# Nanobody substitutions at the surface of YhbQ

The target was the UPF0213 protein YhbQ from Escherichia coli.

Target sequence: MTPWFLYLIRTADNKLYTGITTDVERRYQQHQSGKGAKALRGKGELTLAFSAPVGDRSLALRAEYRVKQLTKRQKERLVAESAGFAELLSSLQTPEIKSD

Starting nanobody: QVQLVESGGGLVQAGGSLRLSCAASGLTFSIYNMAWFRRAPGKEREFVAAISPSGDTTYYADSVKGRFTISRDHAKNTVSLQMNSLRPEDTAVYYCAATVITSSLAIRRPEPYKYWGQGTRVTVSA

Folding the sequences together gives this model.
């Protein structure tokens, strides 16, 4: 089973867009060609600033939500220090233990 | 089909230089981290060098720092490894590899790399 990835796309005006996908190259091409997210249309040259495997779709959605809540500075730190993303994922993978 | 094709290997005396090249096709070159790994006879693959998609960040194994330089050419979709001051222990098959994963620790490991070339042999004689 192909894992979901979380990615950050950097726009020409230096903003970071958060997304998830199972195929980073295809999704990047959709964004670059204007067939992806409306927020990325007309934003000039796009670059892939970050990409990392997450896991199943449920975990990827939770990771996306958490990363979208981060400030620009915090997203830049994920780009610079990949250990921060691993810690974020670990915090999402601590399920409640239910006896019985 | 994605293809990575290495060239530039050969036989050289210690202290000499070689330049390896890797031509990439069938992928969106501008979003891939590119790397060189090598495998000496009887040993496991080891990381040599990597370069970020933009070319702004490079990584080197300690054993090659100061002697090897990785570079990329977006117009030609190529990655190069300039190898100077070669030593017999640099003798190996050198592989080009590509990944979209950006972790600085993971970039030095072979597992995240989805695409690999067939390798080019470098032999450094004493």

All structures and effects on binding described here were predicted by computation, not measured.

## 1. T28R

As a result of T28R, much of the predicted affinity toward the target was lost. In the parent, Thr28 of CDR1 lay against a target helix, packing on Glu25 and Tyr28 and hydrogen bonding to Glu25 and Gln29. Its backbone also bonded to Glu25. The mutant could not be placed reliably on the target, perhaps because arginine was too long to reproduce these close contacts. The starting design remained the parent.

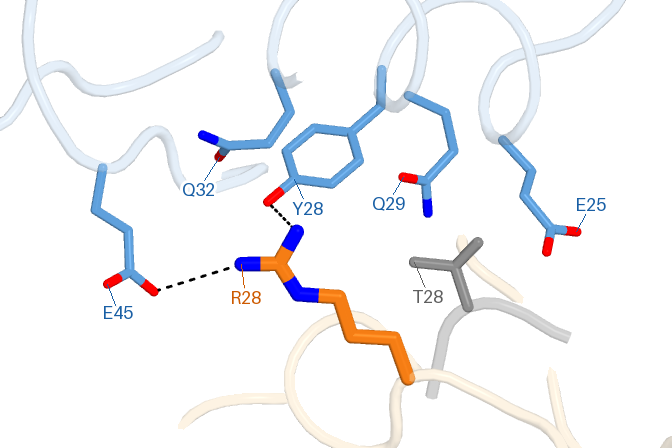
T28R near target Glu25, Tyr28 and Gln29, with the old side chain gray, the new one orange and target residues blue. In every panel, a dashed line is a polar contact in that particular model; the text follows the consensus of the predictions, so the two can differ.

## 2. S30K

Given S30K, the binder was predicted to bind the target better. Ser30 of CDR1 had only grazed target Tyr28. Lysine packed against that tyrosine, hydrogen bonded to it and formed a salt bridge with Glu45 in a target loop. Its reach probably explained the gain: the hydrocarbon stem could lie along a ring while the charged tip met a carboxylate. Binder Ser104 also gained a hydrogen bond to target Ser82. This mutant became the parent.

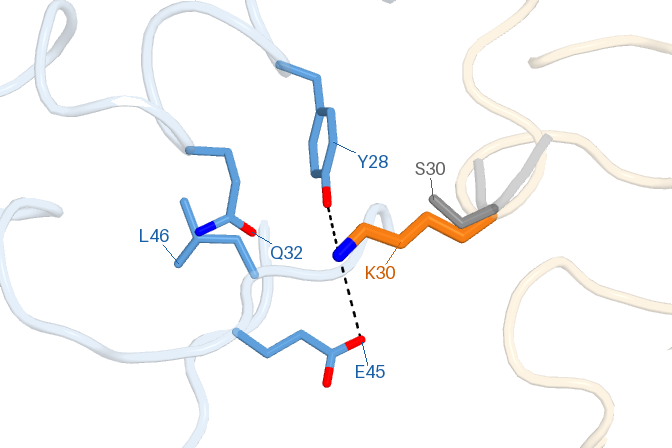
S30K beside target Tyr28, Gln32, Glu45 and Leu46.

## 3. K30S/T102P

Predicted binding, given K30S/T102P, dropped sharply. Thr102 of CDR3 had packed on target Phe50 and bonded to the backbone of target Ser51 through both its side chain and its main chain. Proline has neither a hydroxyl nor an amide hydrogen to offer such a strand, and K30S removed the charge that paired with target Glu45. No dependable pose emerged. Since the starting design had docked with Ser30, proline was the likelier cause of that failure. The parent was kept.

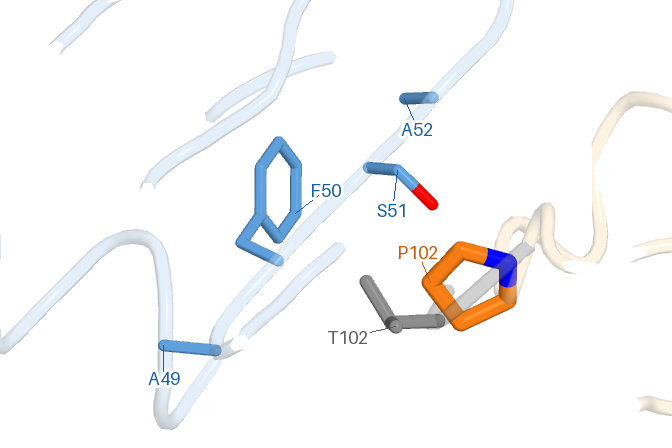
T102P beside target Ala49, Phe50, Ser51 and Ala52.

## 4. S103P/S104G

With S103P/S104G, modelled affinity was gained. In CDR3, Pro103 gave up serine's hydrogen bond to target Ser82 and only brushed that residue, while Gly104 kept just the backbone bond to it. These thinner contacts did not explain the improvement, although proline and glycine may have altered the loop's preferred shape. Both substitutions were carried forward.

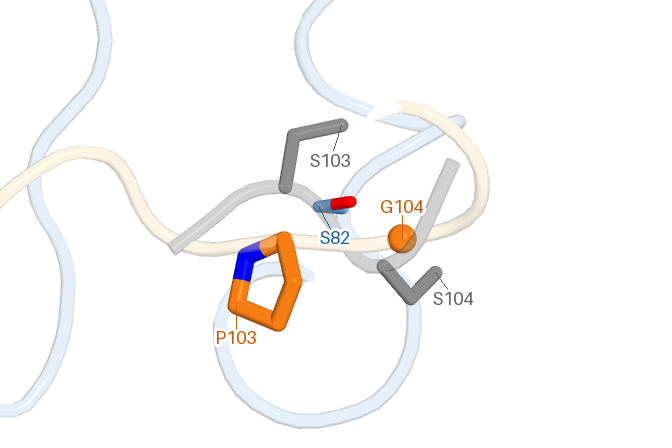
S103P/S104G next to target Ser82.

## 5. K30W/P103S

The binder carrying K30W/P103S was expected to bind far worse. The parent's Lys30 had engaged target Tyr28 and Glu45, whereas its Pro103 had scarcely met target Ser82. Tryptophan is bulky and cannot form a salt bridge, and serine may have loosened CDR3. The mutant's placement was too uncertain to test either idea, and neither substitution was kept.

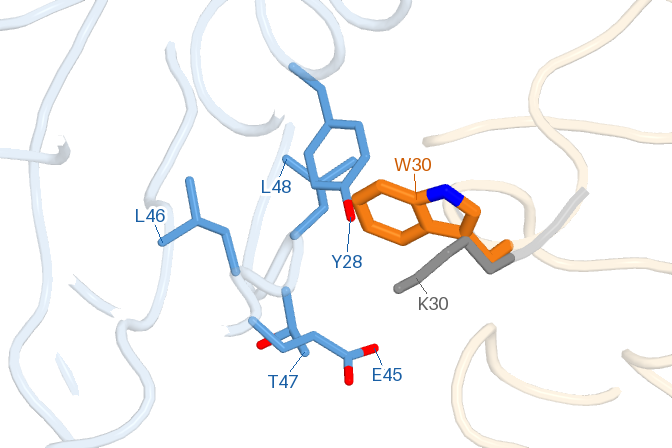
K30W laid onto the parent's pose, near target Tyr28, Glu45 and Leu48.

## 6. I31W/V100K

Computed binding fell steeply with I31W/V100K. In the parent, Ile31 of CDR1 nestled against target Glu25, Tyr28 and Leu48, and Val100 of CDR3 rested on target Val24. The mutant had no trustworthy pose. A large indole may have crowded the first site, and a charge may have suited the nonpolar second site poorly, but their effects could not be separated. The parent stood.

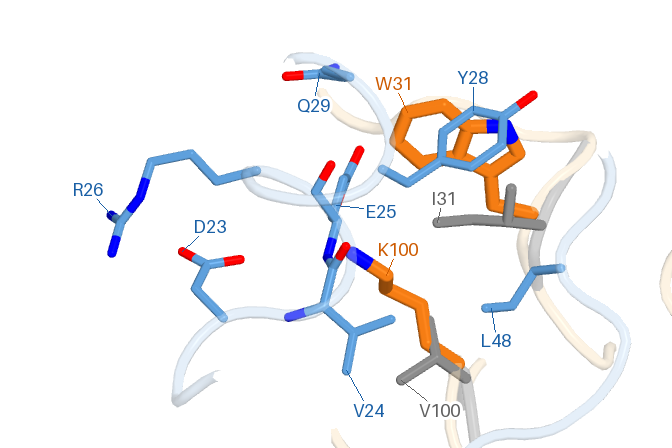
I31W/V100K laid onto the parent's pose, near target Val24, Glu25, Tyr28 and Leu48.

## 7. Y32F/P103S

As a result of Y32F/P103S, predicted affinity was reduced. Tyr32 of CDR1 had both packed on target Glu25 and hydrogen bonded to it. Phenylalanine, lacking the hydroxyl, kept only the packing. Binder Ser103 made glancing contact with target Ser51 and Ser82, much as proline had with Ser82. The missing hydrogen bond was a plausible cost, though a change in CDR3 shape could also have contributed. The parent was unchanged.

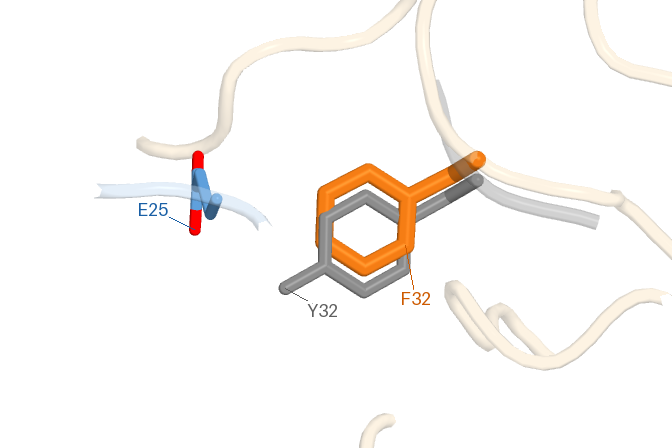
Y32F beside target Glu25.

## 8. N33T/G104S

Given N33T/G104S, the nanobody was predicted to bind better. Position 33, in CDR1, had no consistent target contact before or after, and binder Ser104 only skimmed target Ser82, losing glycine's backbone bond. The gains appeared elsewhere: binder Val100 formed a backbone hydrogen bond to target Ser51, and binder Thr102 packed on the same residue. One or both substitutions may thus have helped CDR3 settle against the strand. This mutant became the parent.

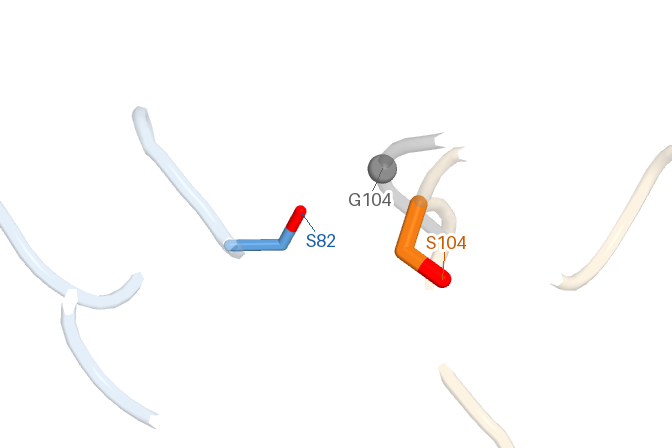
G104S next to target Ser82.

## 9. Y32F/V100A

Modelled binding, given Y32F/V100A, dropped. Binder Phe32 again packed on target Glu25 without a hydrogen bond. Binder Ala100 retained both the contact with target Val24 and the backbone bond to target Ser51, though alanine offers less nonpolar surface than valine. A second decline involving Y32F suggested that the hydroxyl mattered, but this substitution was never tested alone. The parent was retained.

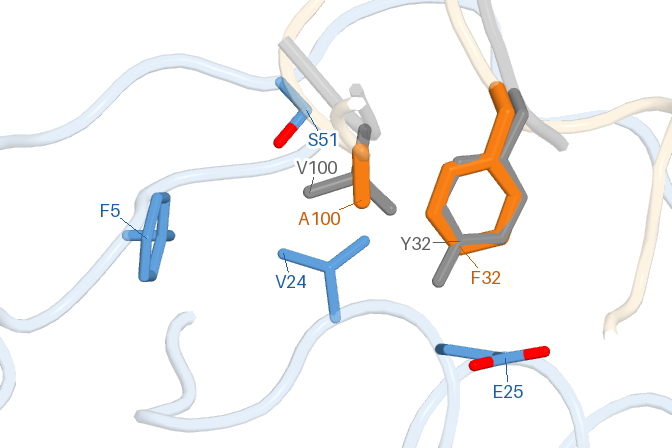
Y32F/V100A among target Phe5, Val24, Glu25 and Ser51.

## 10. L27V/T28Y

With L27V/T28Y, a large part of the computed affinity was lost. In CDR1, Val27 lacked leucine's faint contact with target Glu25. The new tyrosine packed on target Tyr28 and Gln29 and bonded to Gln29, but kept none of threonine's interactions with Glu25. That glutamate instead met binder Val100, Lys114 and Tyr115, through packing, a salt bridge and a hydrogen bond respectively. These new contacts apparently could not replace the original fit of CDR1, and the mutant was set aside.

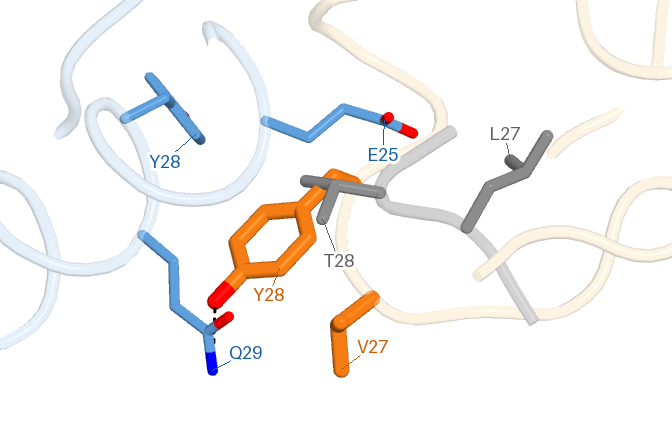
L27V/T28Y near target Glu25, Tyr28 and Gln29.

## 11. P103T

The binder carrying P103T was expected to bind the target better. Where its proline had hardly reached target Ser82, threonine packed on both Ser82 and Phe50. Binder Ser104 gained a hydrogen bond to Ser82, although binder Thr102 stopped packing on target Ser51. The small branched side chain probably filled this space better, and release from the proline ring may have let its neighbor turn toward the target. This mutant became the parent.

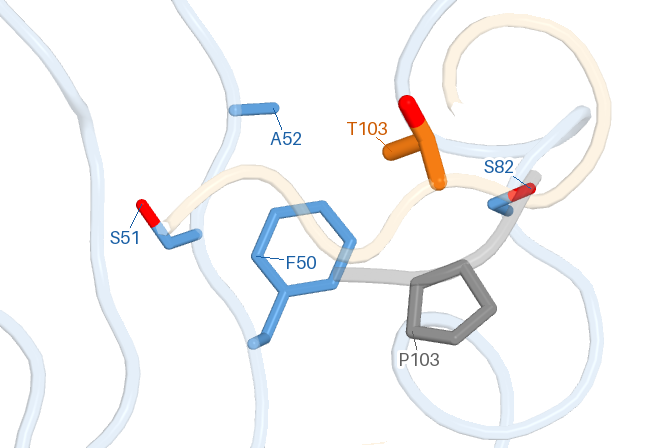
P103T beside target Phe50, Ser51, Ala52 and Ser82.

## 12. I31Y/T103I

Predicted binding fell sharply with I31Y/T103I. The parent's Ile31 had packed on target Glu25, Tyr28 and Leu48, and its Thr103 on target Phe50 and Ser82. As with the earlier mutant bearing an aromatic residue at binder position 31, no convincing complex was obtained. This hinted at limited room there, though the larger, nonpolar Ile103 might also have fitted poorly. Neither substitution was carried forward.

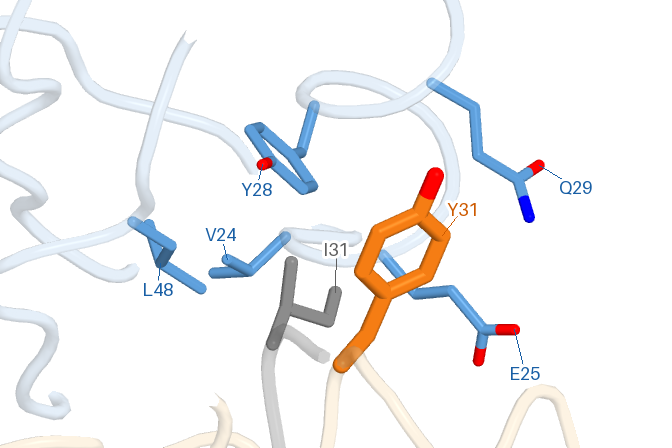
I31Y near target Val24, Glu25, Tyr28 and Leu48.

## 13. Y32K

As a result of Y32K, modelled affinity was greatly reduced. Lysine might seem a natural partner for target Glu25, yet binder Lys32 found no lasting contact and the nanobody docked differently. This single substitution suggested that opposite charge could not stand in for tyrosine's combination of ring packing and a well-placed hydroxyl. The parent was kept.

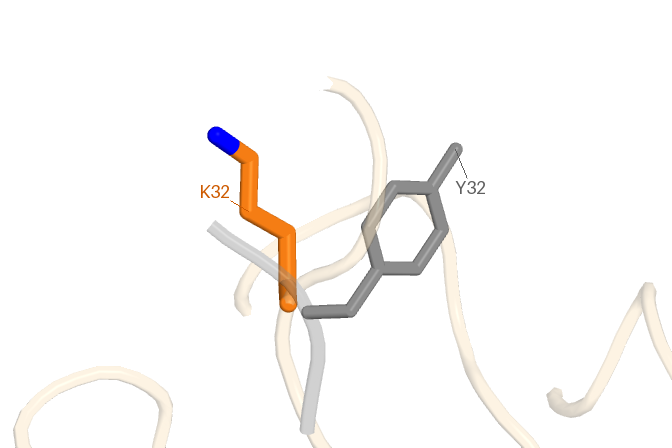
Y32K, with the parent laid onto the mutant's pose and no target residue close enough to draw.

## 14. I31E/V100G

Given I31E/V100G, the binder was predicted to bind much worse. The pose changed, and neither new residue held a stable target contact. Glutamate would have brought negative charge close to target Glu25 and the nonpolar Leu48, while glycine left no side chain to cover target Val24. Either could have unsettled the interface. The parent stayed as it was.

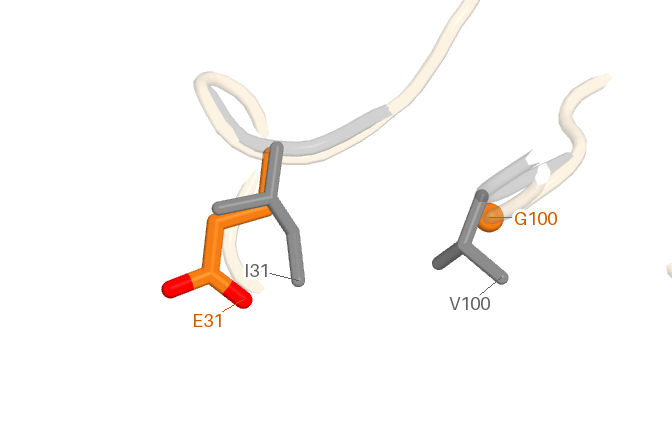
I31E/V100G, with the parent laid onto the mutant's pose and no target residue near enough to show.

## 15. K30S/T102Q

Computed binding, given K30S/T102Q, dropped steeply. Binder Ser30 lost lysine's contacts with target Tyr28 and Glu45. Binder Gln102 still packed on target Phe50 and kept the main-chain bond to Ser51, but its side chain bonded to the target backbone at Leu48 instead of Ser51. Given the earlier gain from S30K, losing lysine probably contributed, while glutamine's share remained uncertain. The mutant was not kept.

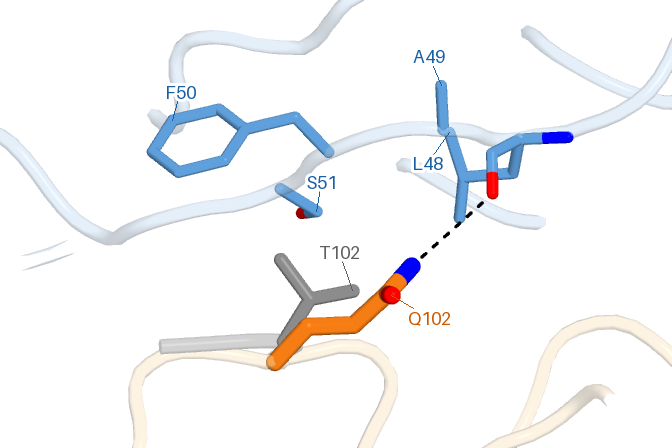
T102Q along target Leu48, Ala49, Phe50 and Ser51.

## 16. V100R/S104N

With V100R/S104N, much of the predicted affinity was lost. The parent's Val100 had contacted target Val24 and Ser51, and its Ser104 had hydrogen bonded to target Ser82. The mutant could not be positioned with confidence. A long cationic side chain may again have been a poor match for Val24, although an effect of the asparagine could not be excluded. The parent was retained.

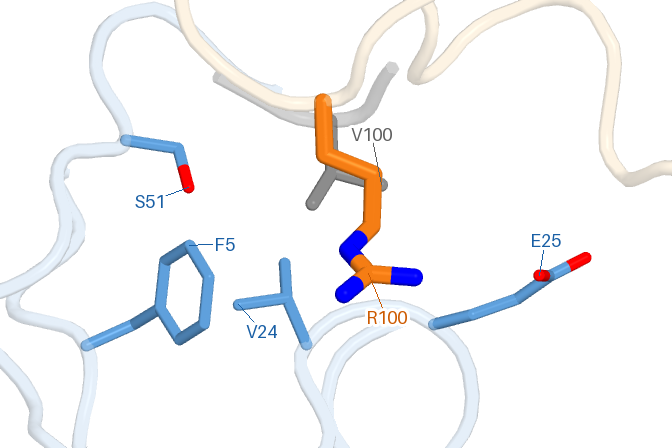
V100R near target Phe5, Val24, Glu25 and Ser51.

## The final design and what YhbQ favored

The best design overall was mutant 11, which differed from the start by S30K/N33T/S103T. It was predicted to bind far better than the start, with a confidently modelled interface.

Final nanobody: QVQLVESGGGLVQAGGSLRLSCAASGLTFKIYTMAWFRRAPGKEREFVAAISPSGDTTYYADSVKGRFTISRDHAKNTVSLQMNSLRPEDTAVYYCAATVITTSLAIRRPEPYKYWGQGTRVTVSA

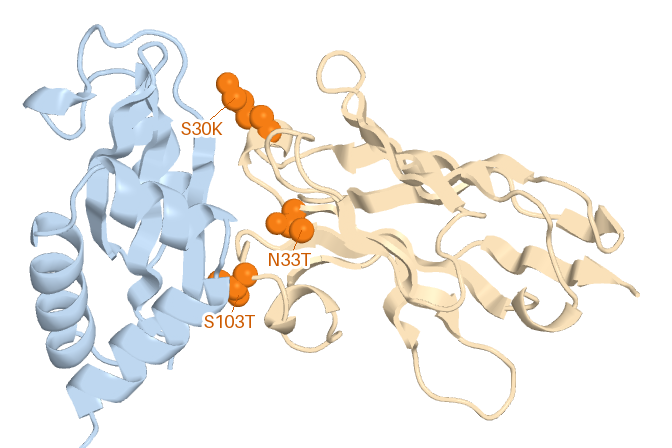
The final complex, with the target pale blue, the binder pale orange and side chains that differ from the start as orange spheres.

In CDR1, the predictions favored a close fit around target Glu25, Tyr28 and Gln29. Binder Thr28 supplied short-range hydrogen bonds, Ile31 aliphatic packing, and Tyr32 a ring and hydroxyl against Glu25. Binder Lys30 extended this patch across target Tyr28 to Glu45.

In CDR3, they favored nonpolar side chains followed by small hydroxyl-bearing ones. Binder Val100 covered target Val24, and binder Ile101, which was never varied, packed on target Phe5 and Pro53. Binder Thr102 paired with the target strand at Ser51, while Thr103 and Ser104 engaged target Ser82, the threonine also reaching target Phe50. Binder Thr33 made no consistent contact, and its own contribution was unresolved.

The clearest substitutions to avoid were T28R and Y32K, each predicted to be very costly alone. Evidence from double mutants also argued, less directly, against giving up the binder's Lys30 or Tyr32 hydroxyl, placing aromatic or acidic residues at 31, charging or shrinking position 100, and replacing Thr102 with proline or glutamine.